Mutating a nanobody against cytochrome c oxidase assembly factor 6

The target was cytochrome c oxidase assembly factor 6 from Debaryomycetaceae: MGLFSGLTEVTVAPDKAQRVKCWDKRDRFFQCLDEHYIDNSLDKKELAKVNDKCGEIKKEFEEDCAASWVKYFQEKRFNDLVRQRYIAKLESEGAQPLPFKIEGVKK

The starting binder was a nanobody, numbered sequentially along its chain: QVKLEESGGGLVQAGGSLRLSCAASGSTSTLDSMGWFRQAPGKEREFVADIDLKDGIPYYADSVKGRFTIYRDNYKNTVYLQMNSLKPEDTAVYYCNAMSESEYEEYWGQGTQVTVSS

Folding the sequences together gives this model.
Amino acid sequence: MGLFSGLTEVTVAPDKAQRVKCWDKRDRFFQCLDEHYIDNSLDKKELAKVNDKCGEIKKEFEEDCAASWVKYFQEKRFNDLVRQRYIAKLESEGAQPLPFKIEGVKK
Amino acid sequence: QVKLEESGGGLVQAGGSLRLSCAASGSTSTLDSMGWFRQAPGKEREFVADIDLKDGIPYYADSVKGRFTIYRDNYKNTVYLQMNSLKPEDTAVYYCNAMSESEYEEYWGQGTQVTVSS
């Protein structure tokens, strides 16, 4: 470990081509989850459906991304969905739309 | 293109507090989020918190929710992590992270050590 550089000099910056592949597979996996109405892909109750409906693209996502990112992206997707539903619920009860964009919702 | 400069780590007793800072400089206009990950010895790097730079909405890992608060200063492209009620299991190197979806870029700070003694 370098005393002065941490990750910035000793670790070769991740290949951008590999990052593009990882994020493309992330998006395709998430599209599959959306199409099959799977909210929390890390929930044990959903695991069988995730593997049955989206297992091939999930495997590609896991192969092209580092494990910590695989976990992070799935957690963030679920948190984004919860937020979007809360906002949609408020709007259906007469609340005014929020002044900001809500990331990650496709329906 | 983007540099992340962290500060605020240190040694603190359990129950104590620390505030981490991360300043982003360079071509920051395409950043979508900034946040924090941490890595304890022998464990994988794990998500702690991030904040969406467009709408300011924070997200937290379950293990820190209610104890940590992430917030930003838009003028300085600086993100802060207020860590309260610290526990020994919070001991780790904390890394600032920033991401740009449009650029396919991820950026990391050098890491700052947080050590919580019992």
């Amino acid at each position: 470990m370098g005393l002065f550089s941490g990750l910035t000099e000793v670790t070769v910056a991740p290949d951008k081509a590999q990052r593009v592949k990882c994020w493309d597979k992330r998006d395709r996996f998430f599209q599959c989850l959306d199409e099959h109405y799977i909210d929390n892909s890390l929930d044990k109750k959903e695991l069988a459906k995730v593997n049955d409906k989206c297992g091939e693209i999930k495997k590609e996502f896991e192969e092209d991304c580092a494990a910590s990112w695989v976990k992070y992206f799935q957690e963030k997707r679920f948190n984004d969905l919860v937020r979007q539903r809360y906002i949609a619920k408020l709007e259906s009860e007469g609340a005014q739309p929020l002044p900001f964009k809500i990331e990650g919702v496709k329906k | 293109q983007v540099k992340l400069e962290e500060s605020g780590g240190g040694l603190v007793q359990a129950g104590g507090s620390l505030r981490l800072s991360c300043a982003a400089s360079g071509s920051t206009s395409t950043l979508d989020s900034m946040g924090w990950f941490r890595q304890a010895p022998g464990k994988e790097r794990e998500f702690v918190a991030d904040i969406d730079l467009k709408d300011g909405i924070p997200y937290y890992a379950d293990s820190v929710k209610g104890r940590f608060t992430i917030y930003r200063d838009n003028y300085k492209n600086t993100v802060y992590l207020q860590m309260n009620s610290l526990k020994p299991e919070d001991t780790a190197v904390y890394y600032c992270n920033a991401m740009s979806e449009s650029e396919y870029e991820e950026y990391w700070g050098q890491g700052t050590q947080v050590t919580v003694s019992s």

All structures and binding effects here were model predictions, and experiments might show otherwise.

The first mutant changed Ile57 to Glu in CDR2 and Glu106 to Asp in CDR3, and its engagement with the target was predicted to be enhanced. Ile57 had only packed against the target's Arg83, whereas glutamate added a salt bridge. The shorter Asp106 kept the salt bridge to target Arg19 and also touched target Trp69. Either mutation could have supplied the gain, and both passed into the incumbent, the best design so far.

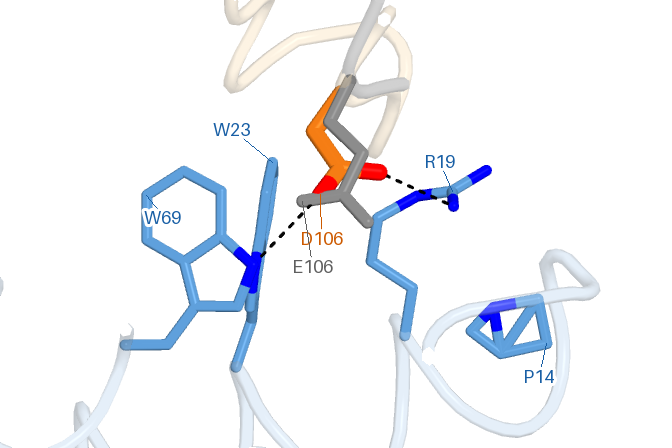
Glu106 to Asp near target Arg19 and Trp69, with the old side chain gray, the new one orange and target residues blue. The close-ups each come from a single predicted structure, whose polar contacts are dashed; only those that persist from model to model count as bonds in the text.

Changing Asp50 to Glu and Asp55 to Tyr, both in CDR2, likely disfavored complex formation. Glu50 still lay against target Tyr72 but lost its hydrogen bond there and its salt bridge to target Lys76. Tyr55 traded a salt bridge with target Arg83 for packing alone. The binder shifted, and its Asp52 paired with Lys76 but came close to the like charge of target Asp80.

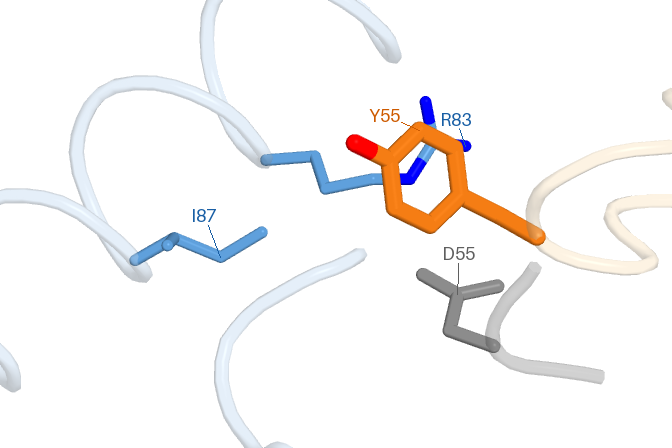
Asp55 to Tyr beside target Arg83 and Ile87.

Glu101 to Tyr with Glu103 to Trp, in CDR3, was predicted to be highly detrimental to binding relative to the incumbent. Glu101 had packed on target Trp23 and paired with Arg26, while the backbone of Glu103 had hydrogen-bonded to target Lys16. The mutant had no reliable pose, so lost charge and added bulk were only possible explanations.

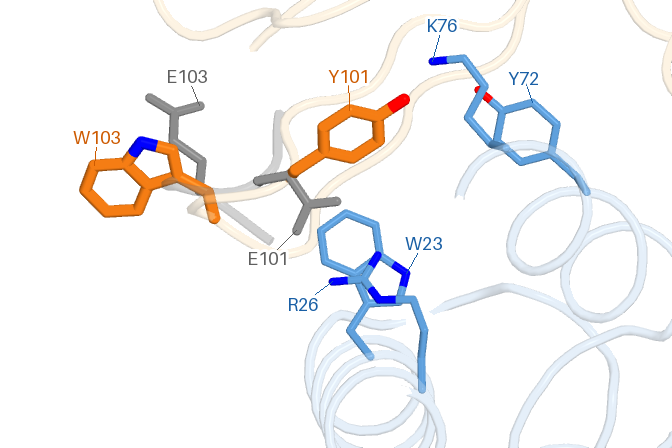
Glu101 to Tyr and Glu103 to Trp laid onto the earlier pose, with target Trp23, Arg26, Tyr72 and Lys76.

With Met99 changed to Asp in CDR3, predicted affinity sank far below the incumbent's. Methionine had rested against the target's Trp23, Trp69 and Phe73, and without it the binder could not be placed with confidence. A carboxylate among these aromatic rings would probably give up water without finding adequate compensation.

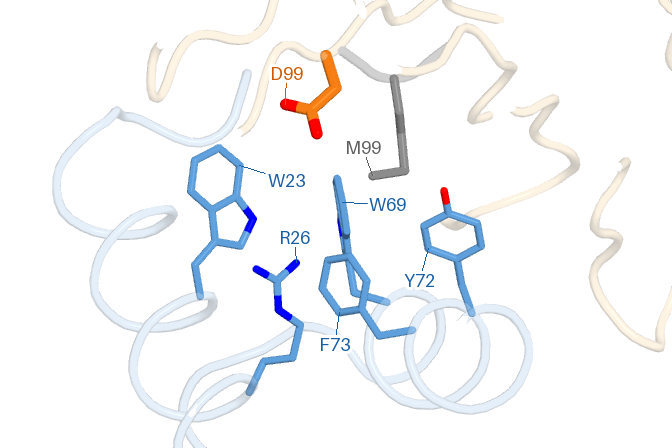
Met99 to Asp near target Trp23, Trp69 and Phe73.

When the binder took on Lys54 to Ser and Glu57 to Phe in CDR2, its predicted engagement was roughly preserved. Neither residue at position 54 made steady contact. Phe57 packed on target Arg83 without the salt bridge, and the binder's Tyr59 lost touch with target Lys76. The charge at position 57 thus seemed dispensable, but with no clear gain the incumbent stayed.

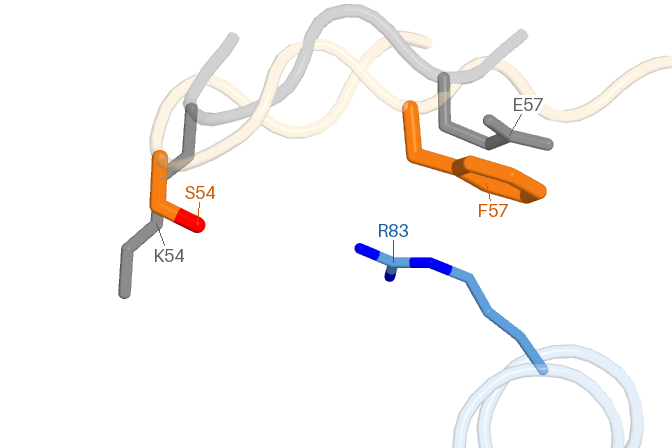
Glu57 to Phe and Lys54 to Ser, with target Arg83.

Tyr104 to Leu, in CDR3, was predicted to disfavor complex formation strongly. Tyrosine had packed on target Val20 and Trp23 while its backbone hydrogen-bonded to Arg19. Leucine could in principle do the same, yet no dependable pose emerged, and the contacts did not explain why.

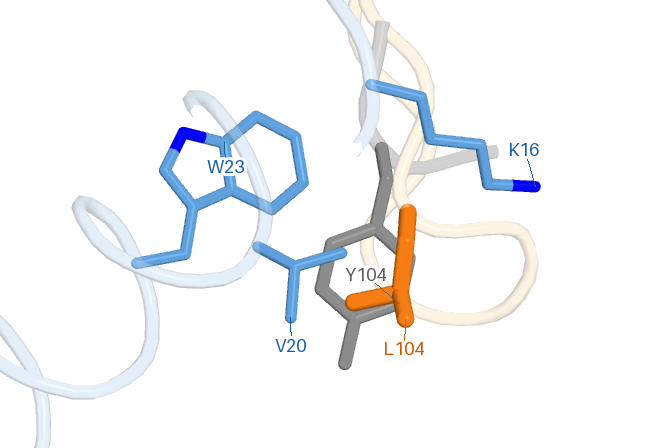
Tyr104 to Leu near target Lys16, Val20 and Trp23.

Glu101 to Leu was likely very detrimental to binding, and it left the docking uncertain. Leucine might have replaced glutamate's packing on target Trp23, but it could not form the salt bridge to Arg26. Because this mutation stood alone, it pointed to the charge at position 101 as important.

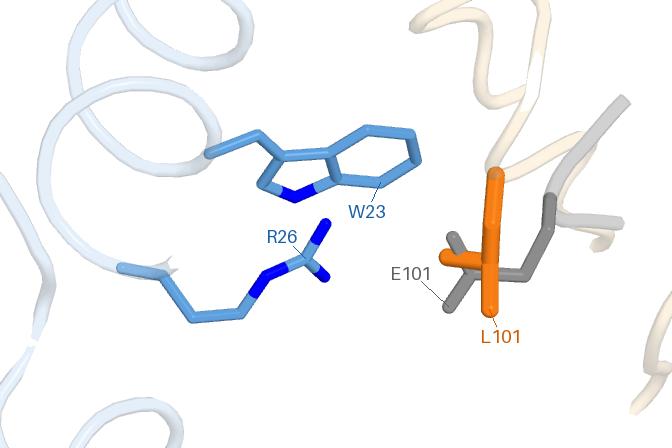
Glu101 to Leu beside target Trp23 and Arg26.

The mutant combining Glu105 to His and Asp106 to Tyr in CDR3 had a computed affinity far below the incumbent's. Both acids had formed salt bridges with target Arg19, and Asp106 had also packed on Trp69. No convincing pose remained, plausibly because the arginine had lost its acidic partners.

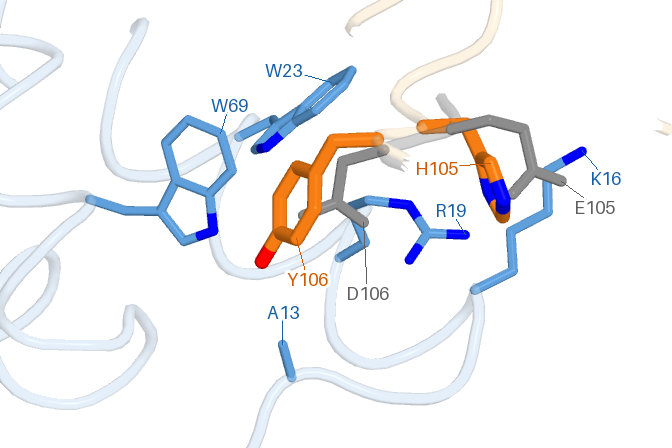
Asp106 to Tyr and Glu105 to His laid onto the earlier pose, with target Lys16, Arg19, Trp23 and Trp69.

Once the binder took on Asp50 to Trp, its predicted engagement was severely impaired, and its position became uncertain. The small aspartate had hydrogen-bonded to target Tyr72 and paired with Lys76. A large, neutral indole could not make that ion pair and may have fitted less comfortably.

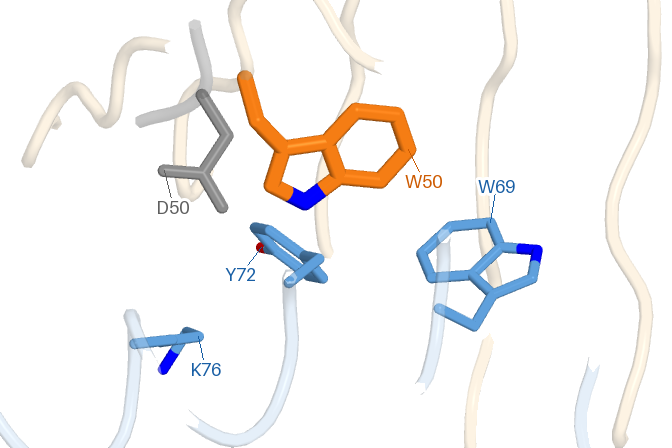
Asp50 to Trp near target Trp69, Tyr72 and Lys76.

Tyr59 to Ile in CDR2, together with Glu105 to Ser, likely disfavored complex formation by a wide margin. Tyr59 had lain along the target's helical residues Glu75, Lys76 and Asn79, and Glu105 had paired with target Arg19. Without a trustworthy pose, the loss of the ring could not be separated from the loss of the charge.

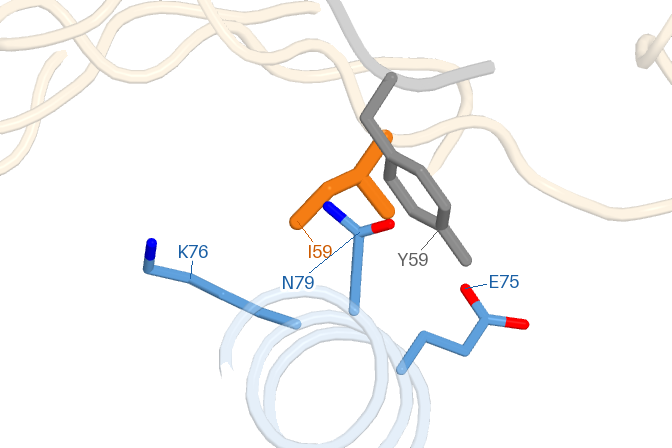
Tyr59 to Ile beside target Glu75, Lys76 and Asn79.

Tyr104 to Gly with Glu105 to Ala was predicted to be highly detrimental relative to the incumbent, and it yielded no settled pose. The mutations removed the side chain that had covered target Val20 and Trp23 and the acid that had paired with Arg19. Glycine may also have made the loop more flexible.

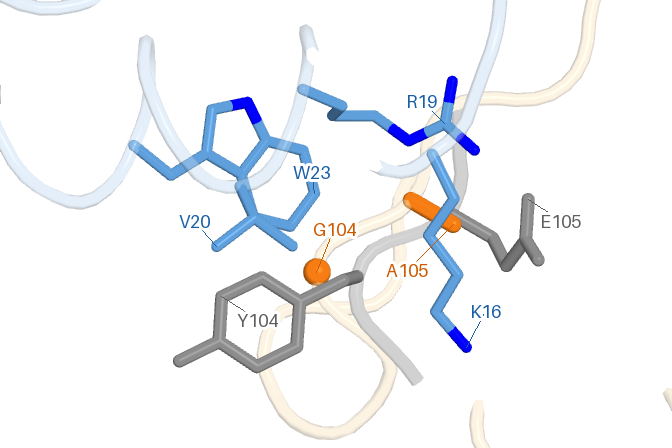
Tyr104 to Gly and Glu105 to Ala laid onto the earlier pose, with target Lys16, Arg19, Val20 and Trp23.

For Tyr59 to Ile paired with Met99 to Thr, affinity probably fell below the incumbent's. Ile59 kept target Lys76 and Asn79 but missed Glu75, while Thr99 touched only Trp69 of the aromatic cluster. The binder moved, its Asp52 replaced Asp50 as the partner of Lys76, and its Glu103 lost the backbone bond to target Lys16. The smaller side chains apparently covered these surfaces less well.

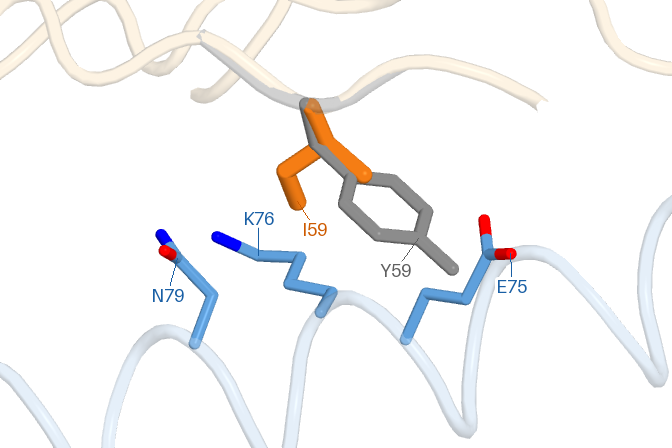
Tyr59 to Ile, with the old binder laid onto the new pose, near target Glu75, Lys76 and Asn79.

When the binder took on Tyr104 to Val, its predicted engagement was enhanced, and this mutant became the incumbent. Valine retained the backbone bond to target Arg19 and the packing on Val20 and Trp23, so a ring was unnecessary. Elsewhere, the binder's Glu57 lost its salt bridge to Arg83, and Asp106 its contact with Trp69. The contacts did not explain the gain, although a compact, beta-branched residue may have suited the loop.

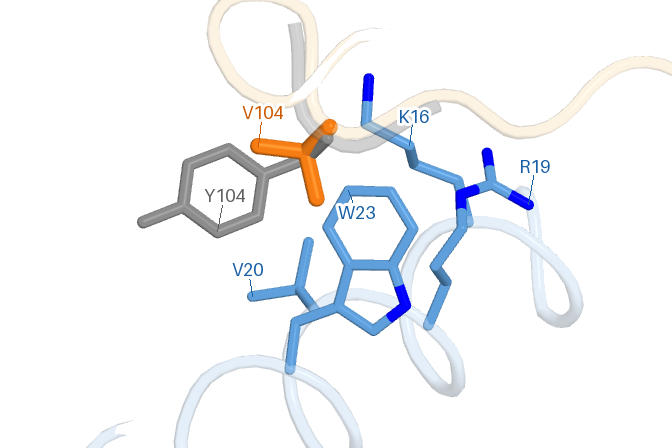
Tyr104 to Val near target Arg19, Val20 and Trp23.

Asp50 to Trp with Glu57 to Tyr likely disfavored complex formation. This time Trp50 was accommodated in a shifted pose, hydrogen-bonding to and packing on target Tyr72, but the salt bridge to Lys76 was gone. Tyr57 packed on target Arg83 as glutamate had, and the binder's Tyr59 left target Glu75 and bonded to Asp80. The result again suggested that the Asp50 salt bridge mattered.

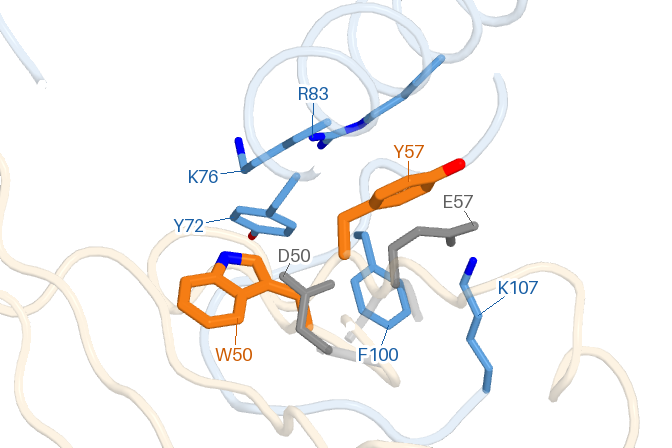
Asp50 to Trp and Glu57 to Tyr, with target Tyr72, Lys76 and Arg83.

Val104 to Ile with Glu105 to Ala was, relative to the incumbent, likely very detrimental to binding. Isoleucine reproduced valine's contacts. Glu105, however, had formed salt bridges with target Lys16 and Arg19, and alanine merely grazed Arg19 and Trp23. The missing acid was the likelier cause, though it was not tested alone.

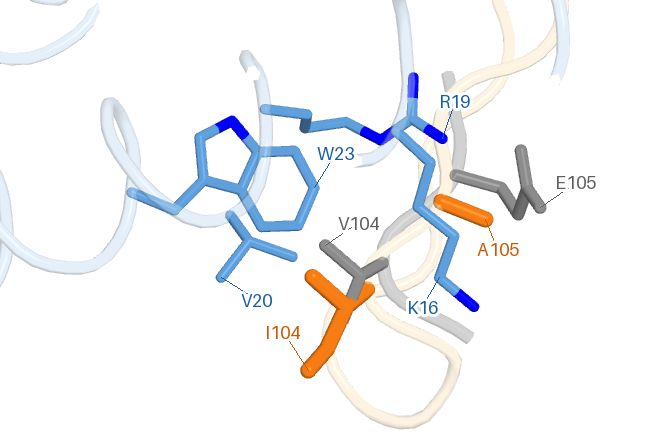
Val104 to Ile and Glu105 to Ala near target Lys16, Arg19, Val20 and Trp23.

With Glu57 to Ala and Val104 to Leu, predicted affinity dropped below the incumbent's. Ala57 still touched target Arg83. Leu104 kept the backbone bond to target Arg19 and the packing on Trp23, but lost Val20. Alongside the earlier leucine mutant, this suggested that side-chain shape mattered at position 104, beyond hydrophobicity.

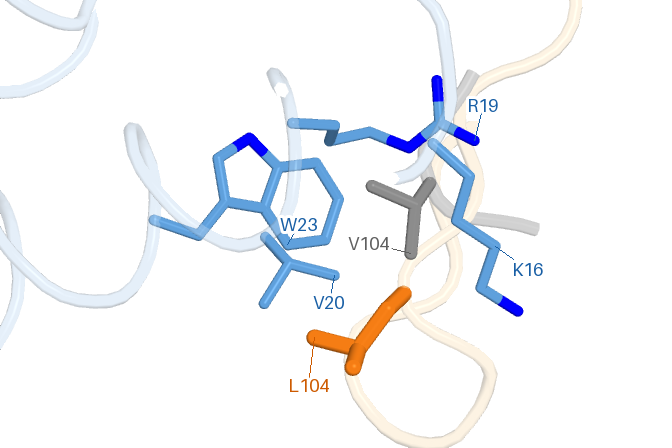
Val104 to Leu near target Arg19, Val20 and Trp23.

On taking Tyr59 to Leu and Glu105 to Thr, the binder was predicted to engage the target much less well. In a shifted pose, Leu59 touched target Tyr72 instead of Glu75 while keeping Lys76 and Asn79. Thr105 offered a hydrogen bond to target Arg19 in place of the salt bridges to Lys16 and Arg19. A neutral hydroxyl was probably a poor substitute for the charge, though both mutations may have contributed.

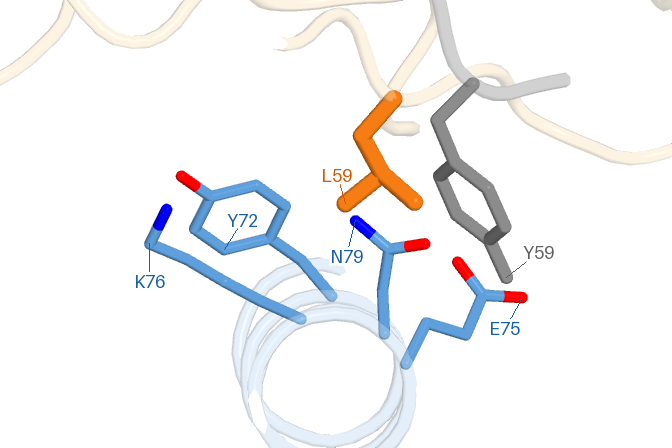
Tyr59 to Leu near target Tyr72, Glu75, Lys76 and Asn79.

Ser33 to Thr in CDR1, with Met99 to Ile, likely favored complex formation, and both were retained. Ser33 had made no steady contact, whereas threonine brushed target Tyr72 and Lys76. Ile99 packed on target Trp23 and Trp69 but gave up Phe73, and the binder's Asp106 regained Trp69. Isoleucine may have provided a more rigid nonpolar surface than methionine, but neither mutation could be credited alone.

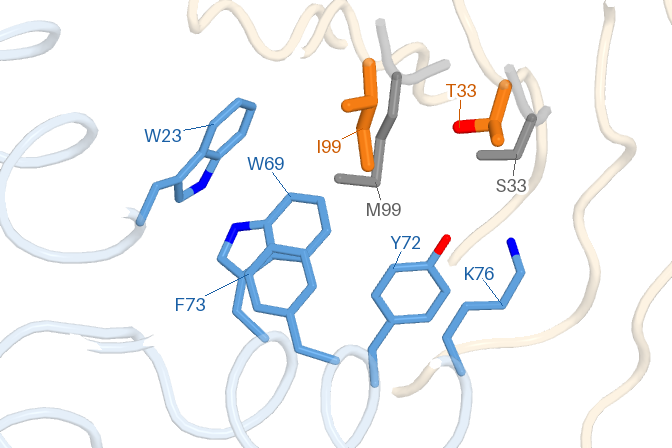
Met99 to Ile and Ser33 to Thr, with target Trp23, Trp69, Tyr72, Phe73 and Lys76.

This mutant was the best overall. It carried Ser33 to Thr, Ile57 to Glu, Met99 to Ile, Tyr104 to Val and Glu106 to Asp, and was predicted to bind far better than the starting nanobody.

Its sequence was: QVKLEESGGGLVQAGGSLRLSCAASGSTSTLDTMGWFRQAPGKEREFVADIDLKDGEPYYADSVKGRFTIYRDNYKNTVYLQMNSLKPEDTAVYYCNAISESEVEDYWGQGTQVTVSS

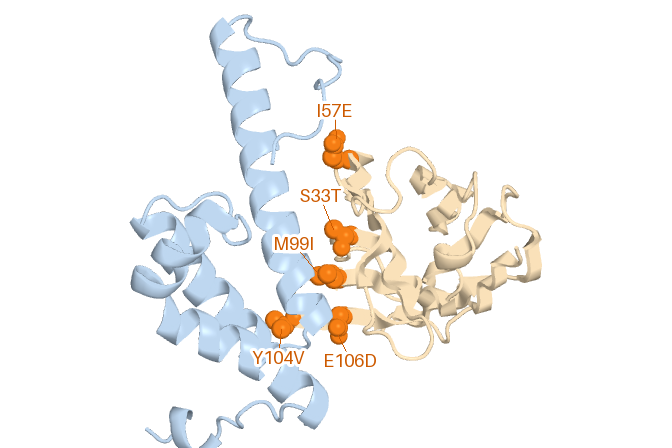
The whole final complex, with the target pale blue, the binder pale orange and side chains that differ from the start as orange spheres.

Against this target, the predictions favored a nonpolar core with acids around it. In the core, binder position 99 suited isoleucine or methionine against target Trp23 and Trp69, and position 104 did best with valine against Val20 and Trp23. The framework residues Phe37, Phe47 and Trp108, never mutated, covered target Trp69 and Tyr72, while binder Tyr59 lay along target Glu75, Lys76 and Asn79.

Around the core, the predictions favored binder Asp50 for target Lys76, Glu101 for Arg26, and Glu105 for Lys16 and Arg19. Binder Asp106 and Asp55 paired with target Arg19 and Arg83, respectively, though neither was mutated alone, and position 57 appeared more tolerant. The changes to avoid were a carboxylate at position 99, leucine at 104, and loss of the acids at 50, 101 and 105. Replacing Tyr59 with an aliphatic residue also fared poorly, although it was tried only alongside other mutations.